User: I want to understand what makes a small binder better against one bacterial protein, a 4Fe-4S dicluster domain-containing protein. Here are the two starting sequences.
Target: MAKKRIVLTFPPELVDQPIIYRLVKDYDLVLNILRAQVTPKEEGKMVLELEGGKEGINKGLRYLEDIKVDVQPLAKDIKLDEQECTSCGACIAVCSPKALSMNKESWKLEFDRDRCLLCGLCVPACPLGVIQVEFD
Starting binder, 71 residues: PPAVREFVFPEVDGYPPARVRLFADGAVEVERDGVRIRFQRLEDQVAAAPNLFPPAEAGREIVRRLRRALQ

The predicted pose of the binder on its target:
Amino acid sequence: MAKKRIVLTFPPELVDQPIIYRLVKDYDLVLNILRAQVTPKEEGKMVLELEGGKEGINKGLRYLEDIKVDVQPLAKDIKLDEQECTSCGACIAVCSPKALSMNKESWKLEFDRDRCLLCGLCVPACPLGVIQVEFD
Amino acid sequence: PPAVREFVFPEVDGYPPARVRLFADGAVEVERDGVRIRFQRLEDQVAAAPNLFPPAEAGREIVRRLRRALQ
């Protein structure tokens, strides 16, 4: 038996579909939902722990990719170098949990760790490389 | 460890019965139709349930019943 922690990003058209049910049923997986942010008609995110046979996990991940659900490994931490940030906003555009935002008065980047789902998508989005991801 | 609270919601309008278990560490487990999904936090179960079990209306009904039972 293996365990894998991932972050799923559902496009808006998939957030109301029984994708998680099919993962449990069709691939014989045990699922633990660590965090969920699902809003109708918006991009959805879930942080999952999958447990099962290696083949079942791999087939489940393949299923998710085939239906266009984005799958990222779960990060341990995200670090932002605020001193090097130019407040360009590129990372905000990919942060559907809205953990990253622009302060309307100071125009400085703000990071709300309680909203962050540790998906790591902001890292490649930063043109200056001031955001770093840590994995286990 | 045993659940600290358990709710059994009966069949309604053709939807199978559902069992929801709450645990001391804050975890929640929903079981329906032989499928068991564990949530680390109750608010995540509430947010996600309408989109996990087909049809989505069944998930919404589970959430509605759970909210009423916890009031």
How does this starting design sit on the target?

Model: It sits on an early stretch of the target, roughly Phe10 to Met46, made of helix, strand and loop. The structures and the binding effects discussed here are all computed estimates, and only experiments could confirm them.

The binder's strand 4 does much of the work. Its Arg38 pairs backbone to backbone with the target's Leu31 and Ile33, extending the target's strand. On either side, the binder's Val35 touches the target's Tyr21, Val24 and Lys25, Ile37 rests on Ile20 and Ile33, and Phe39 covers Ile33. In the binder's helix 1, Asp44 lies against the target's Arg35 and Ala36, and its side chain hydrogen-bonds to the backbone of Ala36. Further along, the binder's Leu52, Phe53 and Pro54 cover the target's Ile20, Tyr21 and Pro18. In helix 2, Arg60 forms a salt bridge with the target's Asp16.

User: Consider a double mutant of that design, R32Q with I62L. Residue 32 is in the binder's strand 3 and residue 62 in helix 2. What happens?

Model: The predicted effect is positive, and this mutant becomes the current lead. Neither residue has a steady contact with the target, before or after. The recorded gain is elsewhere: the backbone of the binder's Asn51 now hydrogen-bonds with the backbone of the target's Ile20. The benefit may come through the binder's own fold, since leucine generally suits a helix better than isoleucine does, but the two substitutions arrive together and neither can be credited alone.

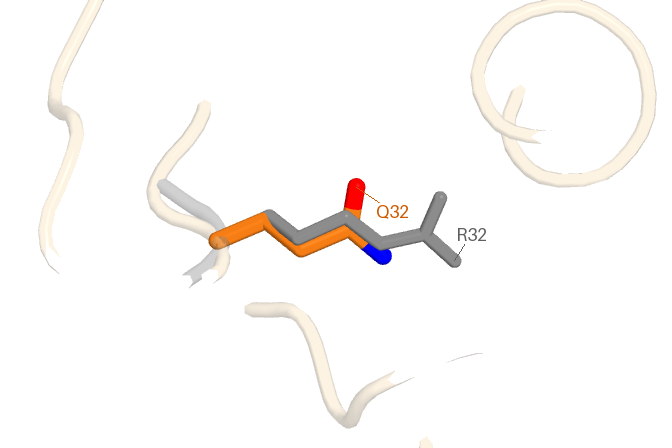
The R32Q substitution, with the old side chain in gray and the new one in orange; no target residue is close enough to be drawn. Dashes in these pictures mark polar contacts in a single prediction; the description keeps to bonds found in a majority of the models.

User: Now helix 1. Asp44 touches the target's Arg35, and its side chain hydrogen-bonds to the backbone of Ala36. What does D44V do?

Model: The modelled interface deteriorates severely, so the current lead stays as it was. With valine at 44, the model no longer settles on a trustworthy placement of the binder, and no new contacts can be read. A likely reason is that valine's side chain cannot form hydrogen bonds, so the link to Ala36 has no replacement.

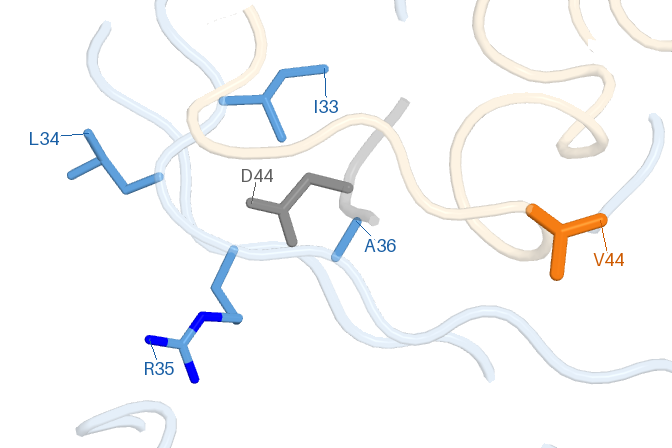
D44V laid onto the earlier design's pose, near the target's Ile33, Leu34, Arg35 and Ala36.

User: Pro50, also in helix 1, lies against the target's Asp16. What if it becomes glutamate, P50E?

Model: The predicted effect is neutral, and the current lead is kept. Glu50 still lies against the target's Asp16, just as the proline does. Two negative charges side by side would normally repel each other, yet the prediction shows no penalty, which suggests that this contact carries little weight.

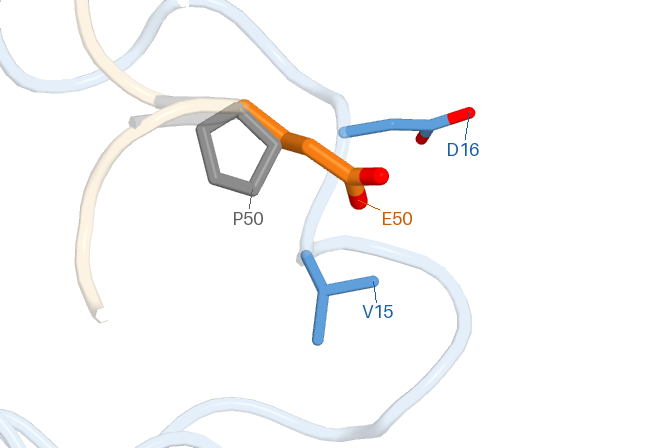
P50E beside the target's Val15 and Asp16.

User: Take two substitutions at once on the current lead: I37M in strand 4 and D44E in helix 1. Both look conservative. How does the mutant fare?

Model: It fares very badly: the predicted effect is strongly negative, and the lead does not change. Before the substitutions, Ile37 rests on the target's Ile20 and Ile33, while Asp44 holds Arg35 and Ala36. Afterwards there is no reliable placement from which to read either contact. Methionine is still hydrophobic and glutamate still negative, so a change in side-chain size or shape is the likelier problem. Which of the two does the damage remains open.

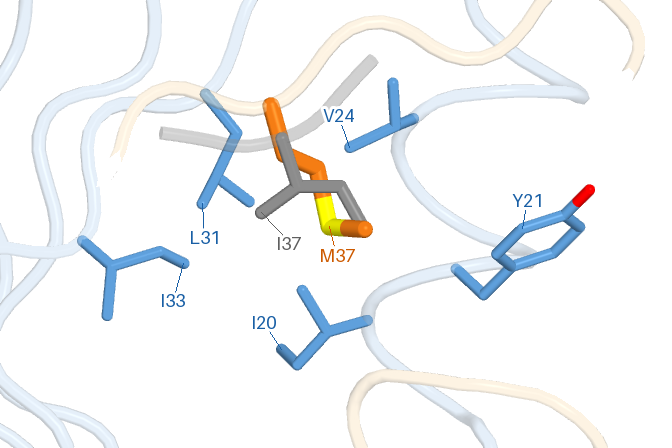
I37M near the target's Ile20, Tyr21, Val24, Leu31 and Ile33.

User: Phe39 sits in strand 4 and covers the target's Ile33. What about F39D?

Model: The modelled interface collapses, a large negative effect, and the current lead stands. The phenylalanine's contact with Ile33 is gone, and the mutant has no dependable pose to offer in its place. The chemistry offers a plausible reason: aspartate is small and charged, a poor partner for a greasy isoleucine.

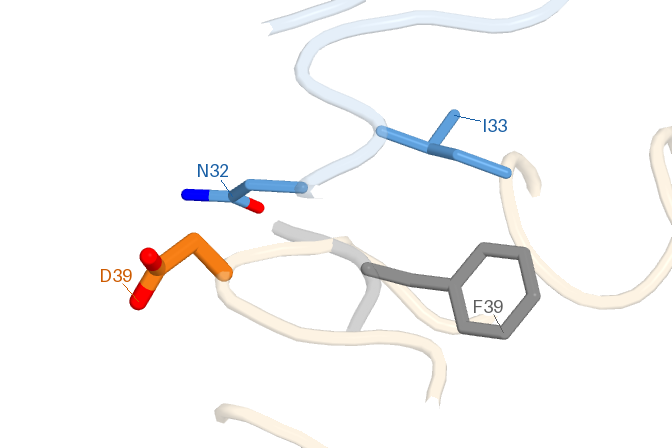
F39D laid onto the earlier design's pose, near the target's Asn32 and Ile33.

User: Next, a pair around helix 1: A47V and F53I. Ala47 touches the target's Ala36, and Phe53, in the loop after the helix, touches Tyr21. Does the mutant hold up?

Model: No, the predicted effect is strongly negative, and the pair is not carried forward. The model loses confidence in where the binder sits, so neither contact can be followed. Valine is bulkier than alanine and might crowd the target's Ala36, but F53I could equally be at fault, and this mutant cannot separate them.

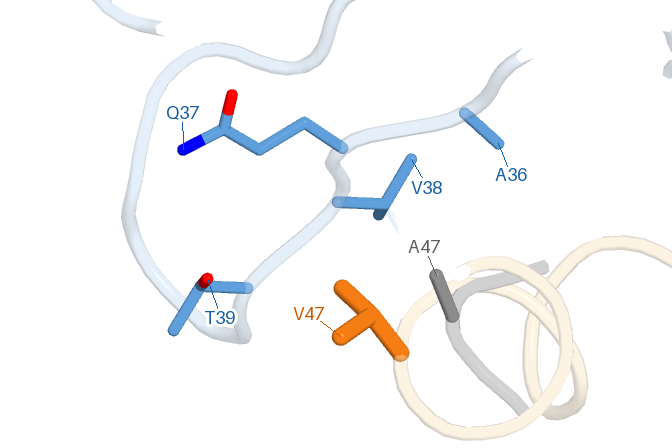
A47V near the target's Ala36, Gln37, Val38 and Thr39.

User: Suppose Phe39 becomes histidine and Pro50 becomes lysine, F39H with P50K. The lysine would bring a positive charge near the target's Asp16. Does that help?

Model: The modelled interface deteriorates greatly, and the lead remains unchanged. Neither the contact of residue 39 with the target's Ile33 nor that of residue 50 with Asp16 can be traced in a credible pose. Histidine is more polar than phenylalanine, so it may be a weaker cover for Ile33, in keeping with the F39D result. Still, the lysine's share is unknown, because the two changes come together.

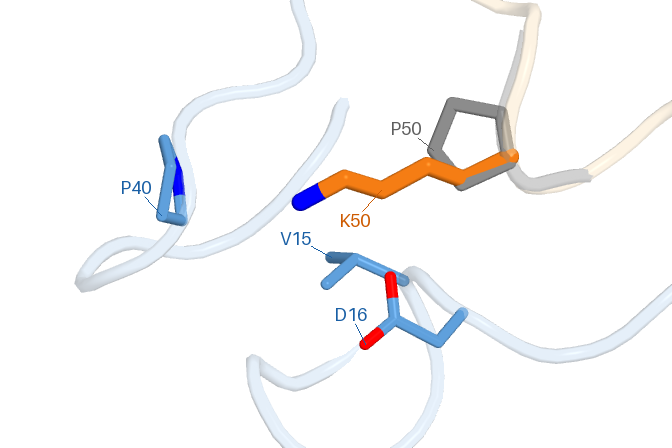
P50K near the target's Val15, Asp16 and Pro40.

User: Arg60, in helix 2, forms a salt bridge with the target's Asp16. What if R60T removes it?

Model: The predicted effect is negligible, and the current lead stays in place. Thr60 makes no steady contact with the target, so the salt bridge disappears without a replacement. Charge pairs at protein surfaces often add little because water competes for the same charges, and that may be the case here.

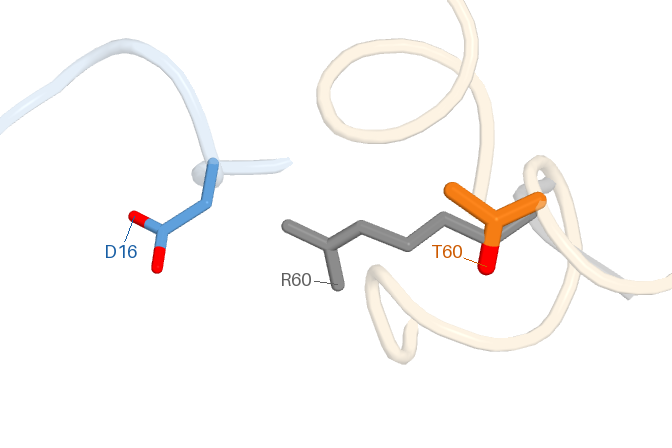
R60T beside the target's Asp16.

User: Back to Phe53, which rests on the target's Tyr21. What does F53M do alone?

Model: The modelled interface holds level, neither better nor worse, and the lead is retained. Met53 still covers Tyr21, and the backbone of the neighbouring Asn51 gains a hydrogen bond with the backbone of that same target residue. Methionine is also large and hydrophobic, which probably explains why the aromatic ring can be spared.

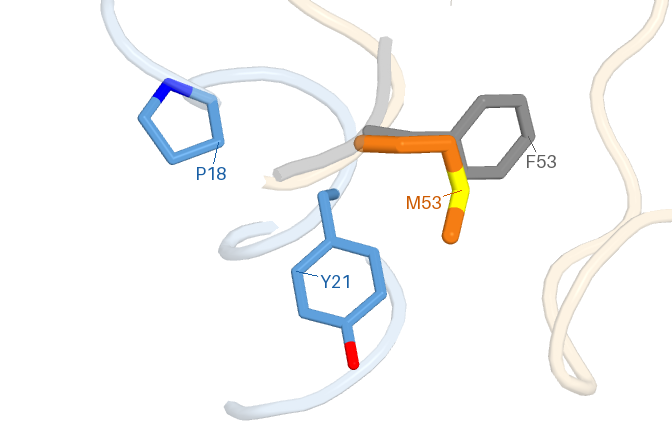
F53M beside the target's Pro18 and Tyr21.

User: Pro54, in the same loop, touches the target's Pro18 and Tyr21. Would a much larger aromatic side chain, P54W, do more?

Model: It does less: the predicted effect is negative, though not drastic, and the current lead is kept. Trp54 still touches Tyr21 but loses Pro18. Other contacts shift too. The binder's Ile37 trades the target's Ile20 for Val24, Ala47 loses Ala36, and the side chain of Asn51 gives up its hydrogen bond to the backbone of Val15. Asn51 does gain a backbone hydrogen bond with Gln17 and a contact with Val38. Tryptophan's bulk may be what disturbs these neighbours.

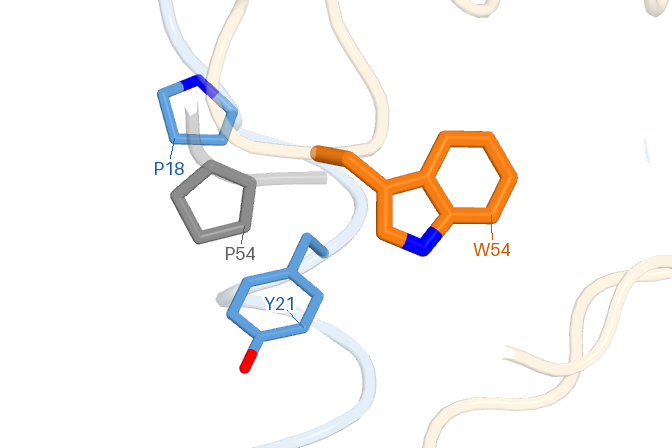
P54W beside the target's Pro18 and Tyr21.

User: Gln45 is in helix 1 but has no steady contact with the target. What does Q45L change?

Model: The modelled interface improves, and this mutant becomes the current lead. Leu45 has no steady contact with the target either, and no other contact is recorded as changing, so the interface itself does not explain the gain. Leucine is hydrophobic and at home in helices, so it may be steadying the binder's own fold, but that is only an inference.

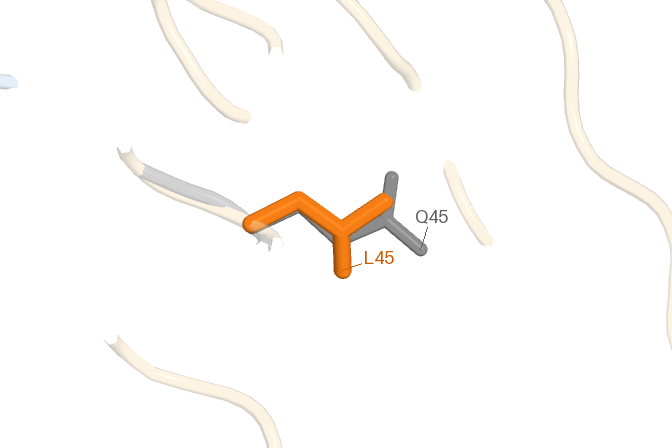
The Q45L substitution; no target residue is close enough to be drawn.

User: On this new lead, try Asp44 again, this time as tyrosine: D44Y. What is the result?

Model: The predicted effect is neutral, so the lead does not move. Tyr44 has no recorded hydrogen bond to the backbone of the target's Ala36, but it lies against Leu34, Arg35 and Ala36, a wider contact than aspartate makes. The binder's Arg41 also no longer sits close to the target's Arg35, where the two like charges would repel. The broad tyrosine surface may make up for the lost hydrogen bond, something the smaller valine did not manage.

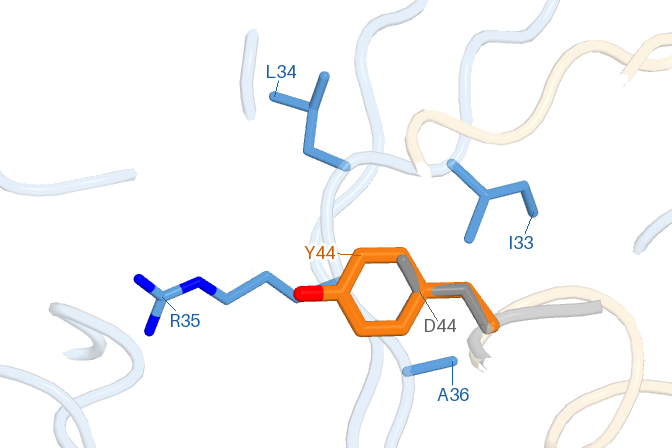
D44Y among the target's Ile33, Leu34, Arg35 and Ala36.

User: What about R38K in strand 4 together with R60Q in helix 2?

Model: The modelled interface stays about where it was, and the current lead is unchanged. Lys38 keeps everything Arg38 has: the backbone pairing with the target's Leu31 and Ile33, and the contact with Asn32. Gln60 loses the salt bridge with Asp16, as threonine did. At position 38 the backbone probably matters more than the choice between two positively charged side chains.

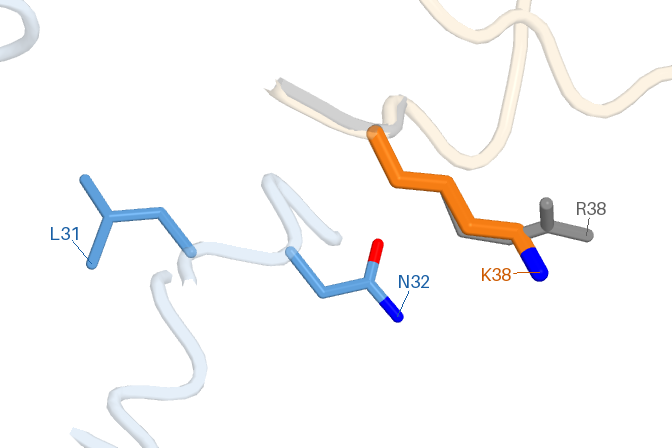
R38K beside the target's Leu31 and Asn32, from the mutant that also carries R60Q.

User: Another pair: Q40V, in the loop after strand 4, and L52V, in helix 1. Gln40 pairs with the target's Ile33 and touches Leu34, while Leu52 touches Ile20 and has a backbone hydrogen bond with Tyr21. What changes?

Model: Contacts move, but the predicted effect is neutral and the lead stays. Val40 keeps both of its predecessor's contacts. Val52 keeps Ile20 but loses the backbone hydrogen bond with Tyr21, and the binder's Asp33 loses its own hydrogen bond to that residue. In return, Ile37 reaches the target's Val24, Arg38 hydrogen-bonds to Asn32, and Ala48 touches Met46. These gains and losses may simply offset one another.

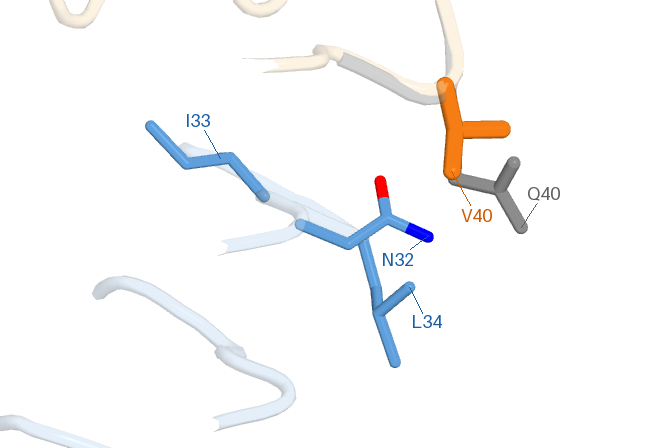
Q40V beside the target's Asn32, Ile33 and Leu34.

User: And R38K by itself, with Arg60 left in place?

Model: The predicted effect is again neutral, and the current lead is kept. Lys38 preserves the backbone pairing with the target's Leu31 and Ile33 and the contact with Asn32. Lysine has the same charge and a similar length, so an even result is unsurprising.

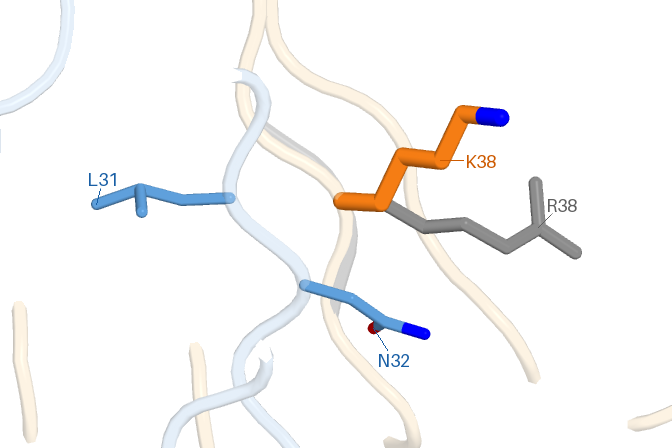
R38K as a single substitution, beside the target's Leu31 and Asn32.

User: Leu52 touches the target's Ile20. What if it is cut back to alanine, L52A?

Model: The modelled interface improves, and the mutant becomes the current lead. Ala52 still touches Ile20 but loses the backbone hydrogen bond with Tyr21. Around it, the side chain of Asn51 now hydrogen-bonds to the backbone of the target's Ile19, while Asn51's backbone bonds with Ile19 and Ile20 disappear. Ala48 gains Met46, and Ile37 trades Ile20 for Val24. The smaller side chain may let its neighbours resettle, although the L52V pair shows some of the same shifts without a gain, so the contacts explain this only in part.

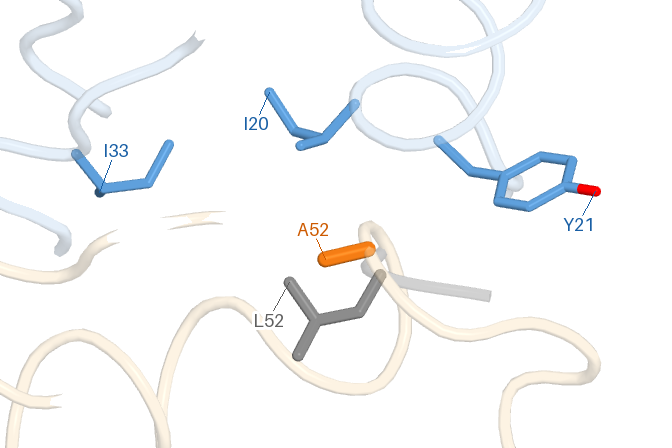
L52A near the target's Ile20, Tyr21 and Ile33.

User: Which design is the best overall, and how does it compare with the start?

Model: The best is the current lead, which carries R32Q, I62L, Q45L and L52A. Its modelled interface is far better than the starting design's, and the model places it with confidence.
Final binder: PPAVREFVFPEVDGYPPARVRLFADGAVEVEQDGVRIRFQRLEDLVAAAPNAFPPAEAGRELVRRLRRALQ

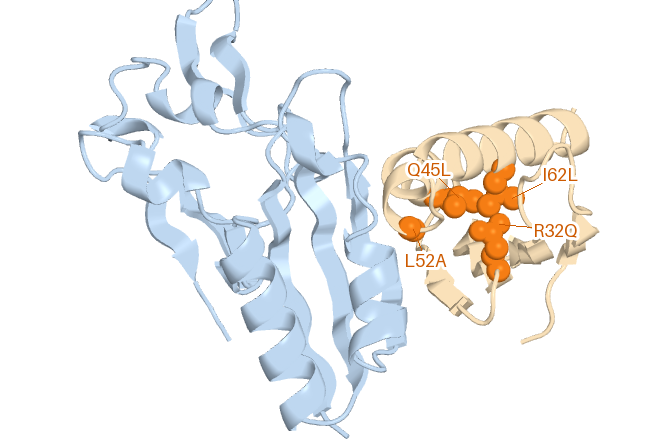
The whole final complex, with the target in pale blue, the binder in pale orange, and the side chains that differ from the start as orange spheres.

User: So what does this target want from a binder?

Model: The predictions favor a binder strand that pairs with the target's Leu31 and Ile33 through the backbone at position 38, where arginine and lysine do equally well. Beside it, they favor hydrophobic side chains: valine at 35 and isoleucine at 37, facing Tyr21, Val24 and Ile33, and phenylalanine at 39 over Ile33. A charge at 39 is the thing to avoid. Methionine at 37 is doubtful, since it was tried only alongside D44E.

In helix 1, position 44 needs a side chain that can engage Arg35 and Ala36. Aspartate does so with a hydrogen bond and tyrosine with a broad surface, while valine fails. Small residues suit the rest of this face: alanine at 47 and 48, and at 52, where it is predicted to do better than leucine. Asn51 is never varied, but in the final model its side chain hydrogen-bonds to the backbone of Leu14, Val15, Gln17, Ile19 and Ile20, a good reason to keep it.

In the loop, position 53 accepts phenylalanine or methionine over Tyr21, and compact proline at 54 is favored over tryptophan. The contacts near Asp16 look less critical: glutamate is tolerated at 50, and the salt bridge from Arg60 can go without a predicted cost. Finally, Q45L shows that a residue without any steady target contact can still improve the prediction, so the binder's own helices deserve attention too.